Side-chain replacements in a minibinder against ribosomal protein bL17

The starting design is a 64-residue minibinder with three helices that sits against a helical face of bL17, a protein of the large ribosomal subunit from Sulfurihydrogenibium sp. All structures and binding effects described here are computed, not measured.

Target sequence: MRHRVKTKSFHRKKEQREALFINLAKSLILNGKVETTLPKAKALRSFVEKLVTLAKEDTIHSKRLVAQRLKDQKVAKKLYTEIAPLFKERNGGYTRIYKLENRRIGDGGEKALIEFVEYPS

Starting design: PDEDEDEGPGSEYTDADVAAVREHLREMRRWEPDGDDDLIVLVISATYAFNEATARRAKARAEQ

Folding the sequences together gives this model.
């Protein structure tokens, strides 16, 4: 069994990809919307909506988990203090995705806008 | 998990985690049936704080 050597190498690549994805999620939280590719917008929806549901619990444990998942205490605080309370009477569907018309010559990458359906001013 | 000697954060999962991942996968596949597996693993890894190997194992278990 040689799995230890493999996992060390893949950790560095995985951490870079995860960090980029988390930063994109933080941009969505900080700005209320973010433009990306359609597949990433769908991935962000899945991730961020789970965080909103978690943040709605409004417990010390849920707040810590949100901060842990975002790896950012300030962004997490915005989510559970400013954003999640807007959805206390909604169960899911906190974001929406608009497929943007591709007006550039690309390799088939579809652009999309993902945004919160409610967002503080 | 029978090969899990990594004791770092996100190296373990429970039967409850597998059930959550299974429902999460069903949601992601409903939106995009042929979605990119690497993105799916990334979402699972980020959502449940798994390392990549654990996320792949949890996904595989959930797909059984």
């Amino acid at each position: 069994m040689r799995h230890r050597v493999k996992t060390k190498s893949f950790h560095r690549k995985k951490e870079q990809r995860e960090a980029l994805f988390i930063n994109l999620a933080k941009s969505l939280i900080l700005n209320g919307k973010v433009e990306t590719t359609l597949p990433k917008a769908k991935a962000l929806r899945s991730f961020v909506e789970k965080l909103v549901t978690l943040a709605k619990e409004d417990t010390i444990h849920s707040k810590r988990l949100v901060a842990q998942r975002l790896k950012d205490q300030k962004v997490a605080k915005k989510l559970y203090t400013e954003i999640a309370p807007l959805f206390k009477e909604r169960n899911g569907g906190y974001t929406r995705i608009y497929k943007l018309e591709n007006r550039r010559i690309g390799d088939g990458g579809e652009k999309a806008l993902i945004e919160f359906v409610e967002y503080p001013s | 998990p029978d090969e899990d000697e990594d004791e770092g954060p996100g190296s373990e999962y429970t039967d409850a985690d597998v059930a959550a991942v299974r429902e999460h996968l069903r949601e992601m596949r409903r939106w995009e049936p042929d979605g990119d597996d690497d993105l799916i693993v990334l979402v699972i890894s980020a959502t449940y704080a798994f390392n990549e190997a654990t996320a792949r194992r949890a996904k595989a278990r959930a797909e059984q």

Target residues are labelled as such, and all others belong to the binder. From the first helix, His24, Met28 and Trp31 cover target Arg45, Ser46 and Lys50, while Glu32 in the following loop pairs with target Lys42. The second helix sets Leu39, Leu42, Val43 and Ala46 against a largely nonpolar patch that includes target Phe21, Pro39, Ala43 and Phe47. Thr47 and the loop residue Ala49 meet target Arg69, and Glu52 in the third helix rests against target Lys14. Each step is made on the working design, the best so far, and compared with it.

Step 1. Ala49Gly makes predicted binding stronger. The alanine, in the loop after the second helix, lies against target Arg69, whereas glycine only grazes it, so added contact does not explain the gain. Glycine allows backbone angles that are strained for other residues, and it may let this turn settle more comfortably. Gly49 enters the working design.

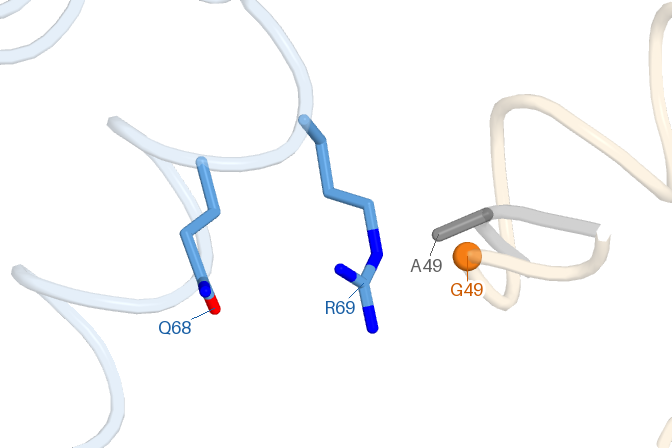
Ala49Gly beside target Gln68 and Arg69, with the old side chain in gray, the new residue in orange and target residues in blue. Each close-up shows one of several predicted models, with close polar atoms joined by dashes; the text goes by what most predictions agree on, which may be fewer bonds.

Step 2. With Val43Ala + Ser45Ala, the modelled interaction is essentially unchanged. In the second helix, the new Ala43 still meets target Ala43 but no longer reaches target Phe21, and position 45 gives up a marginal contact with target Glu18. Glu52 also leaves target Lys14 and comes near the like charge of target Glu18. These shifts appear tolerable, but neither replacement is kept.

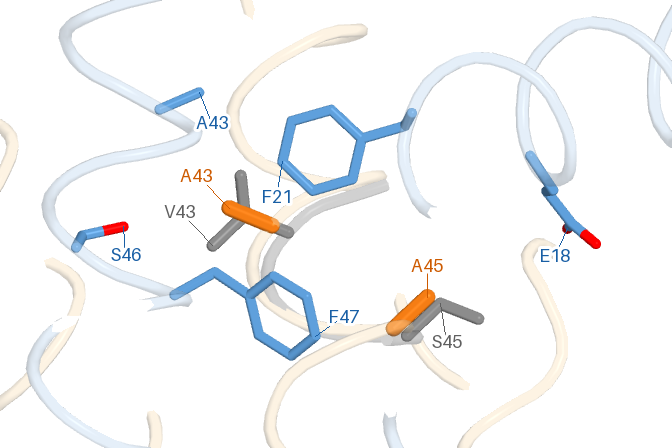
Val43Ala + Ser45Ala with target Glu18, Phe21, Ala43, Ser46 and Phe47.

Step 3. Glu32Arg + Ala46Ser leaves predicted binding much weaker, and the variant cannot be placed reliably on the target. Beforehand, Glu32 brushes target Lys42 and Ala46 lies against target Phe47. Arginine would bring a positive charge toward the lysine, and serine would put a hydroxyl against a nonpolar ring. Either could be responsible.

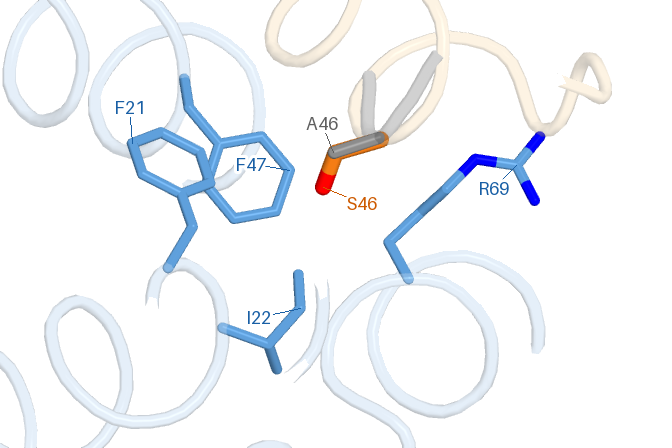
Ala46Ser, overlaid on the working design's pose, with target Phe21, Ile22, Phe47 and Arg69.

Step 4. After Trp31Arg + Leu39Val, the modelled interaction gets much stronger. Like the tryptophan, Arg31 lies along target Arg45, and despite that nearby positive charge it adds a salt bridge to target Glu49. Glu32 gains a salt bridge to target Arg45 as well. The shorter Val39 loses the leucine's contact with target Pro39 and only skims target Ala43. The new network of charges is a plausible source of the gain, although neither replacement is tested alone. Both are carried forward.

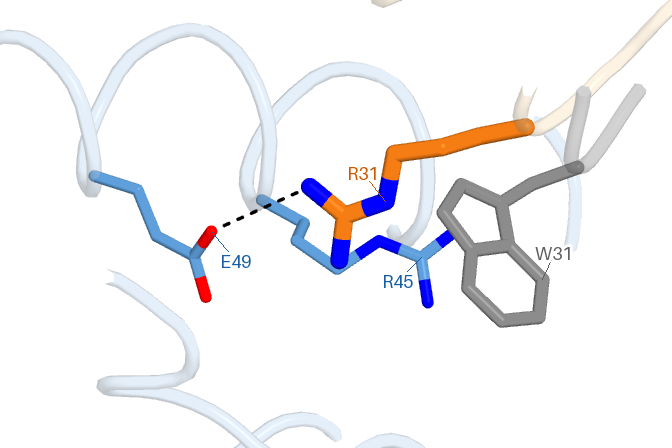
Trp31Arg with target Arg45 and Glu49.

Step 5. Ser45His + Ala46Tyr greatly weakens predicted binding, and no dependable complex emerges. In the working design, Ser45 hydrogen-bonds to target Glu18 and Ala46 fits against target Phe21 and Phe47. Both new side chains carry rings, which may be too bulky where the second helix approaches the target so closely.

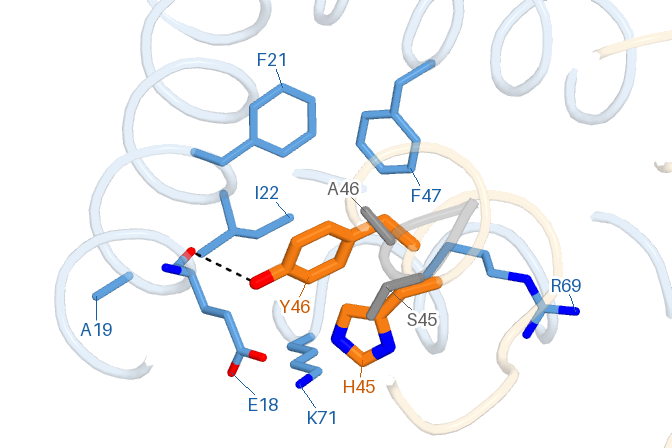
Ser45His + Ala46Tyr among target residues including Glu18, Phe21, Ile22 and Phe47.

Step 6. With Glu32Gln + Val43Ala, predicted binding is far weaker and the binder's position is uncertain. Neutral glutamine cannot form the salt bridges that Glu32 makes with target Lys42 and Arg45, and alanine offers less surface to target Ala43. Because Val43Ala is tolerated in step 2, the lost charge is the likelier cause, though the surrounding sequence differs there.

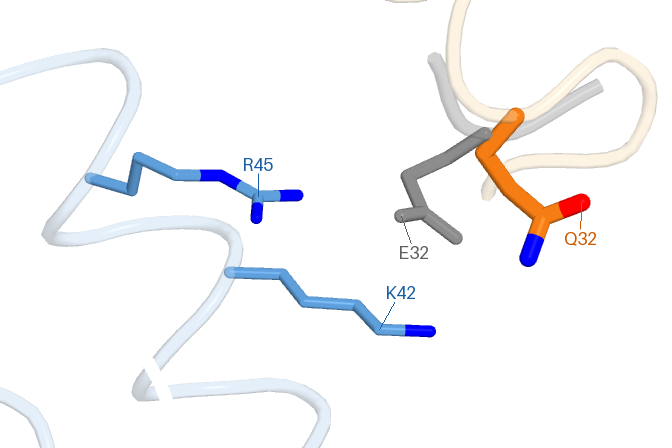
Glu32Gln, superimposed on the working design's pose, with target Lys42 and Arg45.

Step 7. Gly49Leu makes the modelled interaction much weaker. The glycine lightly touches target Arg69, while the leucine variant has no reliable bound arrangement to inspect. Together with step 1, this suggests that the loop needs either the backbone freedom of glycine or the room it leaves.

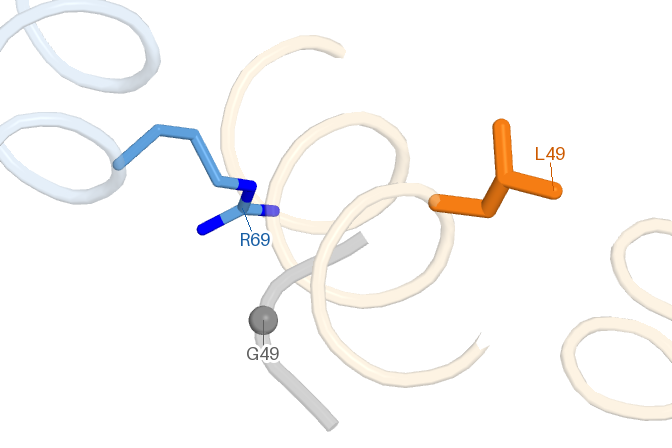
Gly49Leu, laid onto the working design's pose, next to target Arg69.

Step 8. His24Asp + Arg56Lys gives much weaker predicted binding. In the first helix, Asp24 forms a salt bridge with target Lys50 but lacks the histidine's hydrogen bond to target Ser46. Meanwhile Glu27 loses its own salt bridge to that lysine, and Tyr48 loses a backbone hydrogen bond to target Arg69. Position 56, in the third helix, has no lasting target contact in either form. The new charge pair may simply displace an existing one, though an indirect effect of Lys56 cannot be excluded.

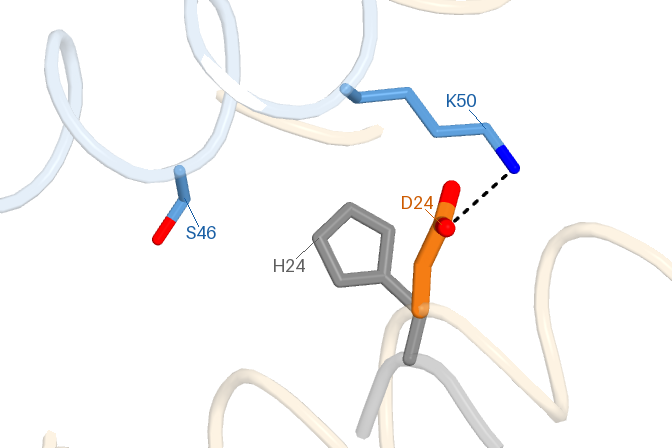
His24Asp with target Ser46 and Lys50.

Step 9. Leu42Val sharply weakens the modelled interaction. From the second helix, leucine spans target Arg17, Glu18 and Phe21, whereas valine reaches only target Arg17 and Phe21. Valine is shorter and, because it branches next to the backbone, less suited to a helix. Both properties may contribute.

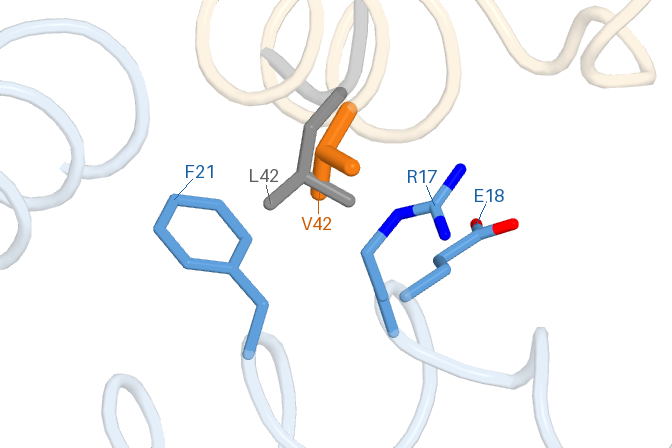
Leu42Val with target Arg17, Glu18 and Phe21.

Step 10. With Val43Ser, predicted binding is much weaker, and the binder has no well-defined placement. Val43 rests on target Ala43 within the nonpolar patch. Since alanine is tolerated here in step 2, the cost of burying a hydroxyl may matter more than the loss of size.

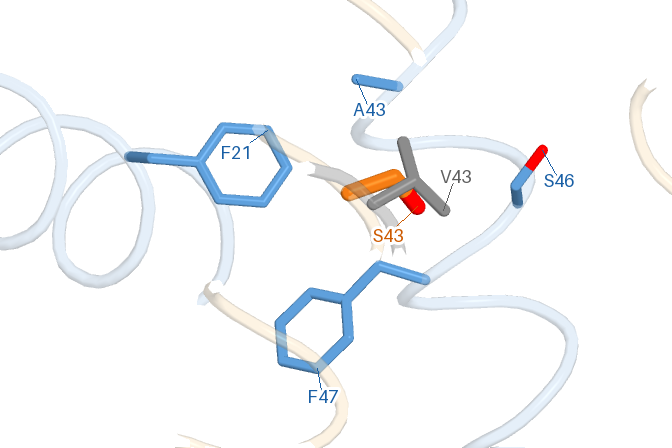
Val43Ser with target Phe21, Ala43, Ser46 and Phe47.

Step 11. Glu32Asp + Glu52Leu makes the modelled interaction stronger. The shorter Asp32 keeps the salt bridge to target Lys42 but not the one to target Arg45. Leu52 settles against target Lys14, which the glutamate scarcely reaches. Lysine has a long hydrocarbon stem that can suit a nonpolar neighbor, so better packing may outweigh the lost charge pair, but the individual effects are unresolved. Both replacements join the working design.

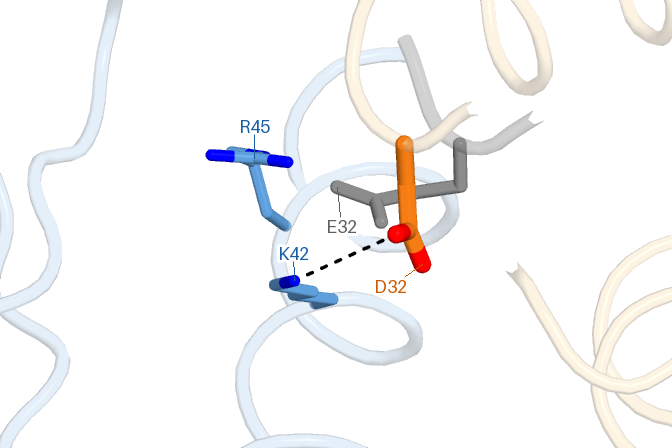
Glu32Asp with target Lys42 and Arg45.

Step 12. After His24Phe + Asp32Glu, predicted binding is weaker. Phe24 lies against target Ser46 and Lys50, but its ring cannot supply the histidine's hydrogen bond to the serine. Glu32 pairs with target Lys42 just as the aspartate does. The contacts therefore point toward the missing hydrogen bond, although the longer acid may also carry a cost.

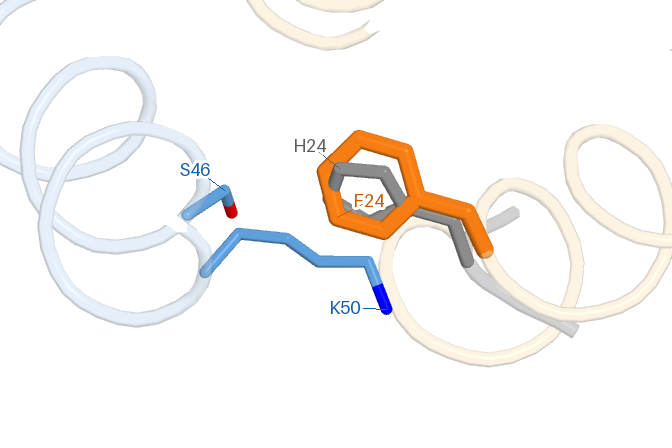
His24Phe with target Ser46 and Lys50.

Step 13. Arg31Phe + Leu52Tyr leaves the modelled interaction far weaker. Phe31 stays against target Arg45 but cannot form the salt bridge to target Glu49, while Tyr52 meets target Lys14 as the leucine does. The result fits the suggestion from step 4 that position 31 benefits from charge as well as packing, without ruling out a penalty from the tyrosine.

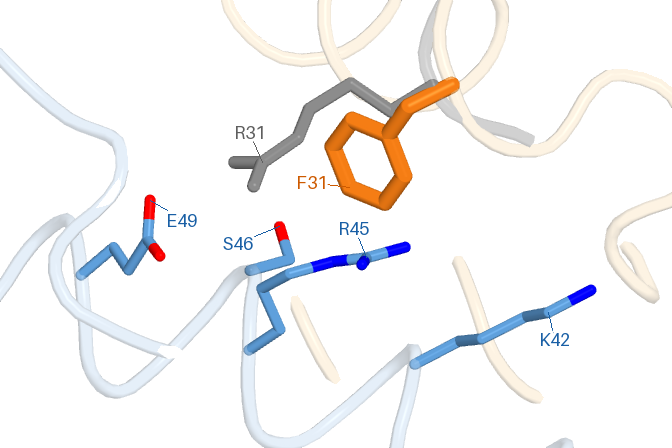
Arg31Phe with target Lys42, Arg45, Ser46 and Glu49.

Step 14. Thr47Glu makes predicted binding much weaker, with no trustworthy bound structure. Near the end of the second helix, Thr47 touches target Lys50 and makes a backbone hydrogen bond with target Arg69. An acid might seem well matched to these basic neighbors, but the longer, charged side chain may not fit where threonine does.

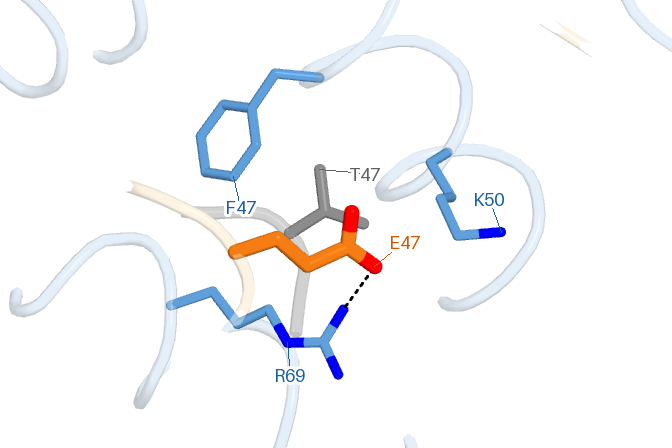
Thr47Glu with target Phe47, Lys50 and Arg69.

Step 15. Leu42Val, now made on the design carrying Asp32 and Leu52, again weakens the modelled interaction, though less severely than in step 9. Leucine here contacts target Glu18 and Phe21, and valine contacts target Arg17 and Phe21. The contact with target Glu18 disappears in both backgrounds, which suggests that the leucine's reach matters.

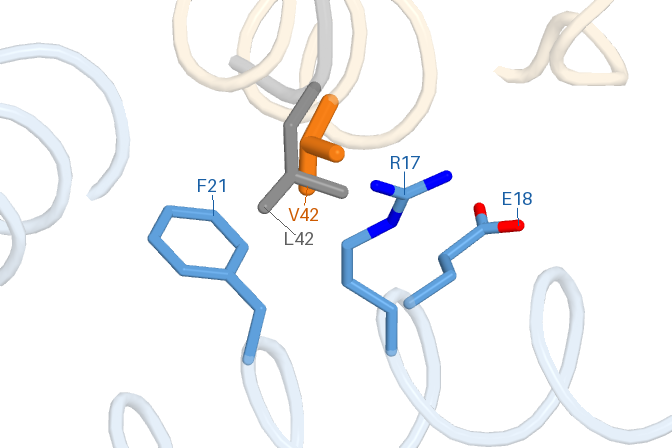
Leu42Val beside target Arg17, Glu18 and Phe21.

Step 16. With Met28Phe + Gly49Gln, predicted binding becomes far weaker. Phe28 keeps the methionine's contact with target Ser46, while Gln49 lies against target Gln68 instead of brushing target Arg69. Val39 gains packing with target Pro39 and Ala43, and Leu52 gains a backbone hydrogen bond to target Glu18. However, Thr47 leaves target Lys50 and Tyr48 loses its backbone hydrogen bond to target Arg69. The binder seems to shift at the expense of the end of its second helix, and either replacement could drive this.

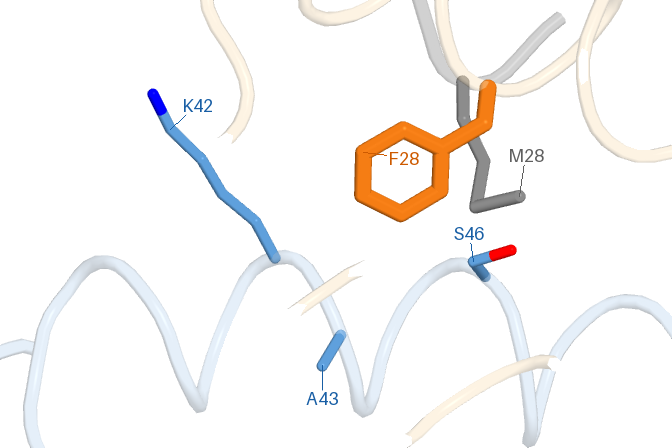
Met28Phe with target Lys42, Ala43 and Ser46.

Step 17. Arg31His + Gly49Trp greatly weakens the modelled interaction, and the binding geometry becomes uncertain. Histidine, shorter and mostly neutral, is unlikely to reproduce the arginine's salt bridge to target Glu49. Tryptophan adds bulk near target Arg69, at a position where leucine alone is already costly. Both may play a part.

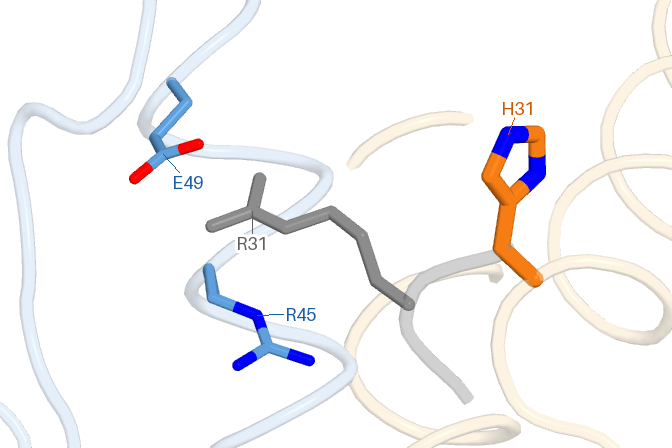
Arg31His, overlaid on the working design's pose, with target Arg45 and Glu49.

Step 18. His24Leu + Arg31Tyr yields much weaker predicted binding and no reliable placement. Leucine has no side-chain group to hydrogen-bond with target Ser46, and tyrosine has no positive charge for target Glu49. The pair probably strips the first helix of useful polar contacts, although their shares cannot be separated.

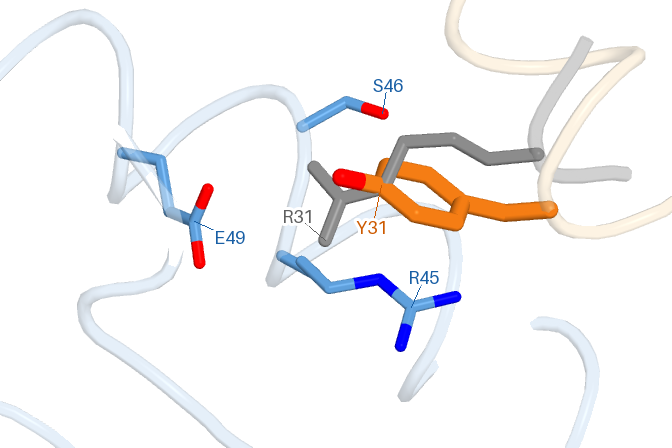
Arg31Tyr with target Arg45, Ser46 and Glu49.

Step 19. With Leu42Tyr, the modelled interaction gets much weaker. Tyrosine rests against target Arg17 and gives up the leucine's contacts with target Glu18 and Phe21. As both a smaller and a larger side chain fare worse, this site appears to select for the shape of leucine.

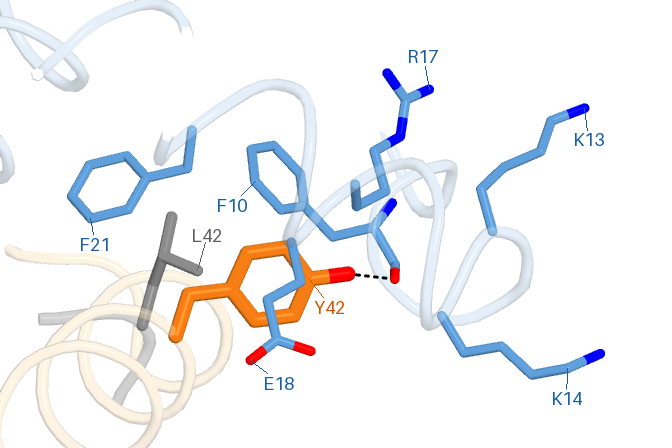
Leu42Tyr among target residues including Lys14, Arg17, Glu18 and Phe21.

The best design overall is the one from step 11, carrying Trp31Arg + Glu32Asp + Leu39Val + Ala49Gly + Glu52Leu. Its predicted binding is much stronger than that of the starting design, and its interface is modelled with confidence.

Final design: PDEDEDEGPGSEYTDADVAAVREHLREMRRRDPDGDDDVIVLVISATYGFNLATARRAKARAEQ

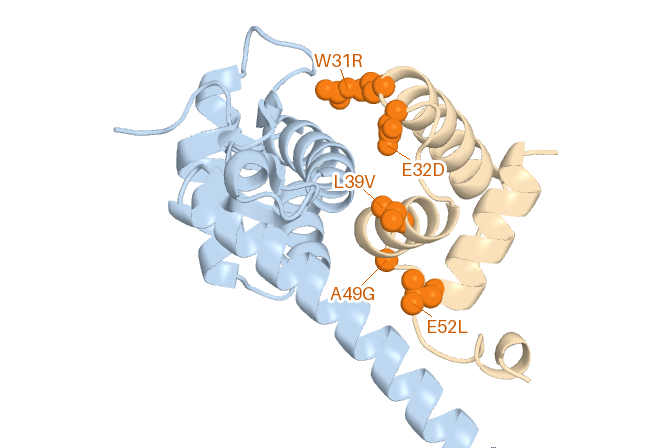
The whole final complex, with the target in pale blue, the binder in pale orange and side chains that differ from the start as orange spheres.

Against this target, the predictions favor a closely fitted nonpolar center on target Phe21, Ala43 and Phe47. That means leucine at binder position 42, a small nonpolar residue such as valine at 43, and alanine at 46. Valine or tyrosine at 42 and serine at 43 are disfavored individually, while the evidence against polar or bulky residues at 46 comes from paired replacements.

Around that center, the predictions favor specific polar partners: His24 for target Ser46, Glu27 for target Lys50, Arg31 for target Glu49 and an acid at 32 for target Lys42. Leucine at 52 appears to suit target Lys14. These preferences are inferred from contacts and paired replacements. At the end of the second helix, Thr47 and Tyr48 hold target Arg69 through backbone hydrogen bonds, and glycine is the preferred residue at 49. The changes to avoid are glutamate at 47, added bulk at 49, and the removal or reversal of charge at 31 and 32.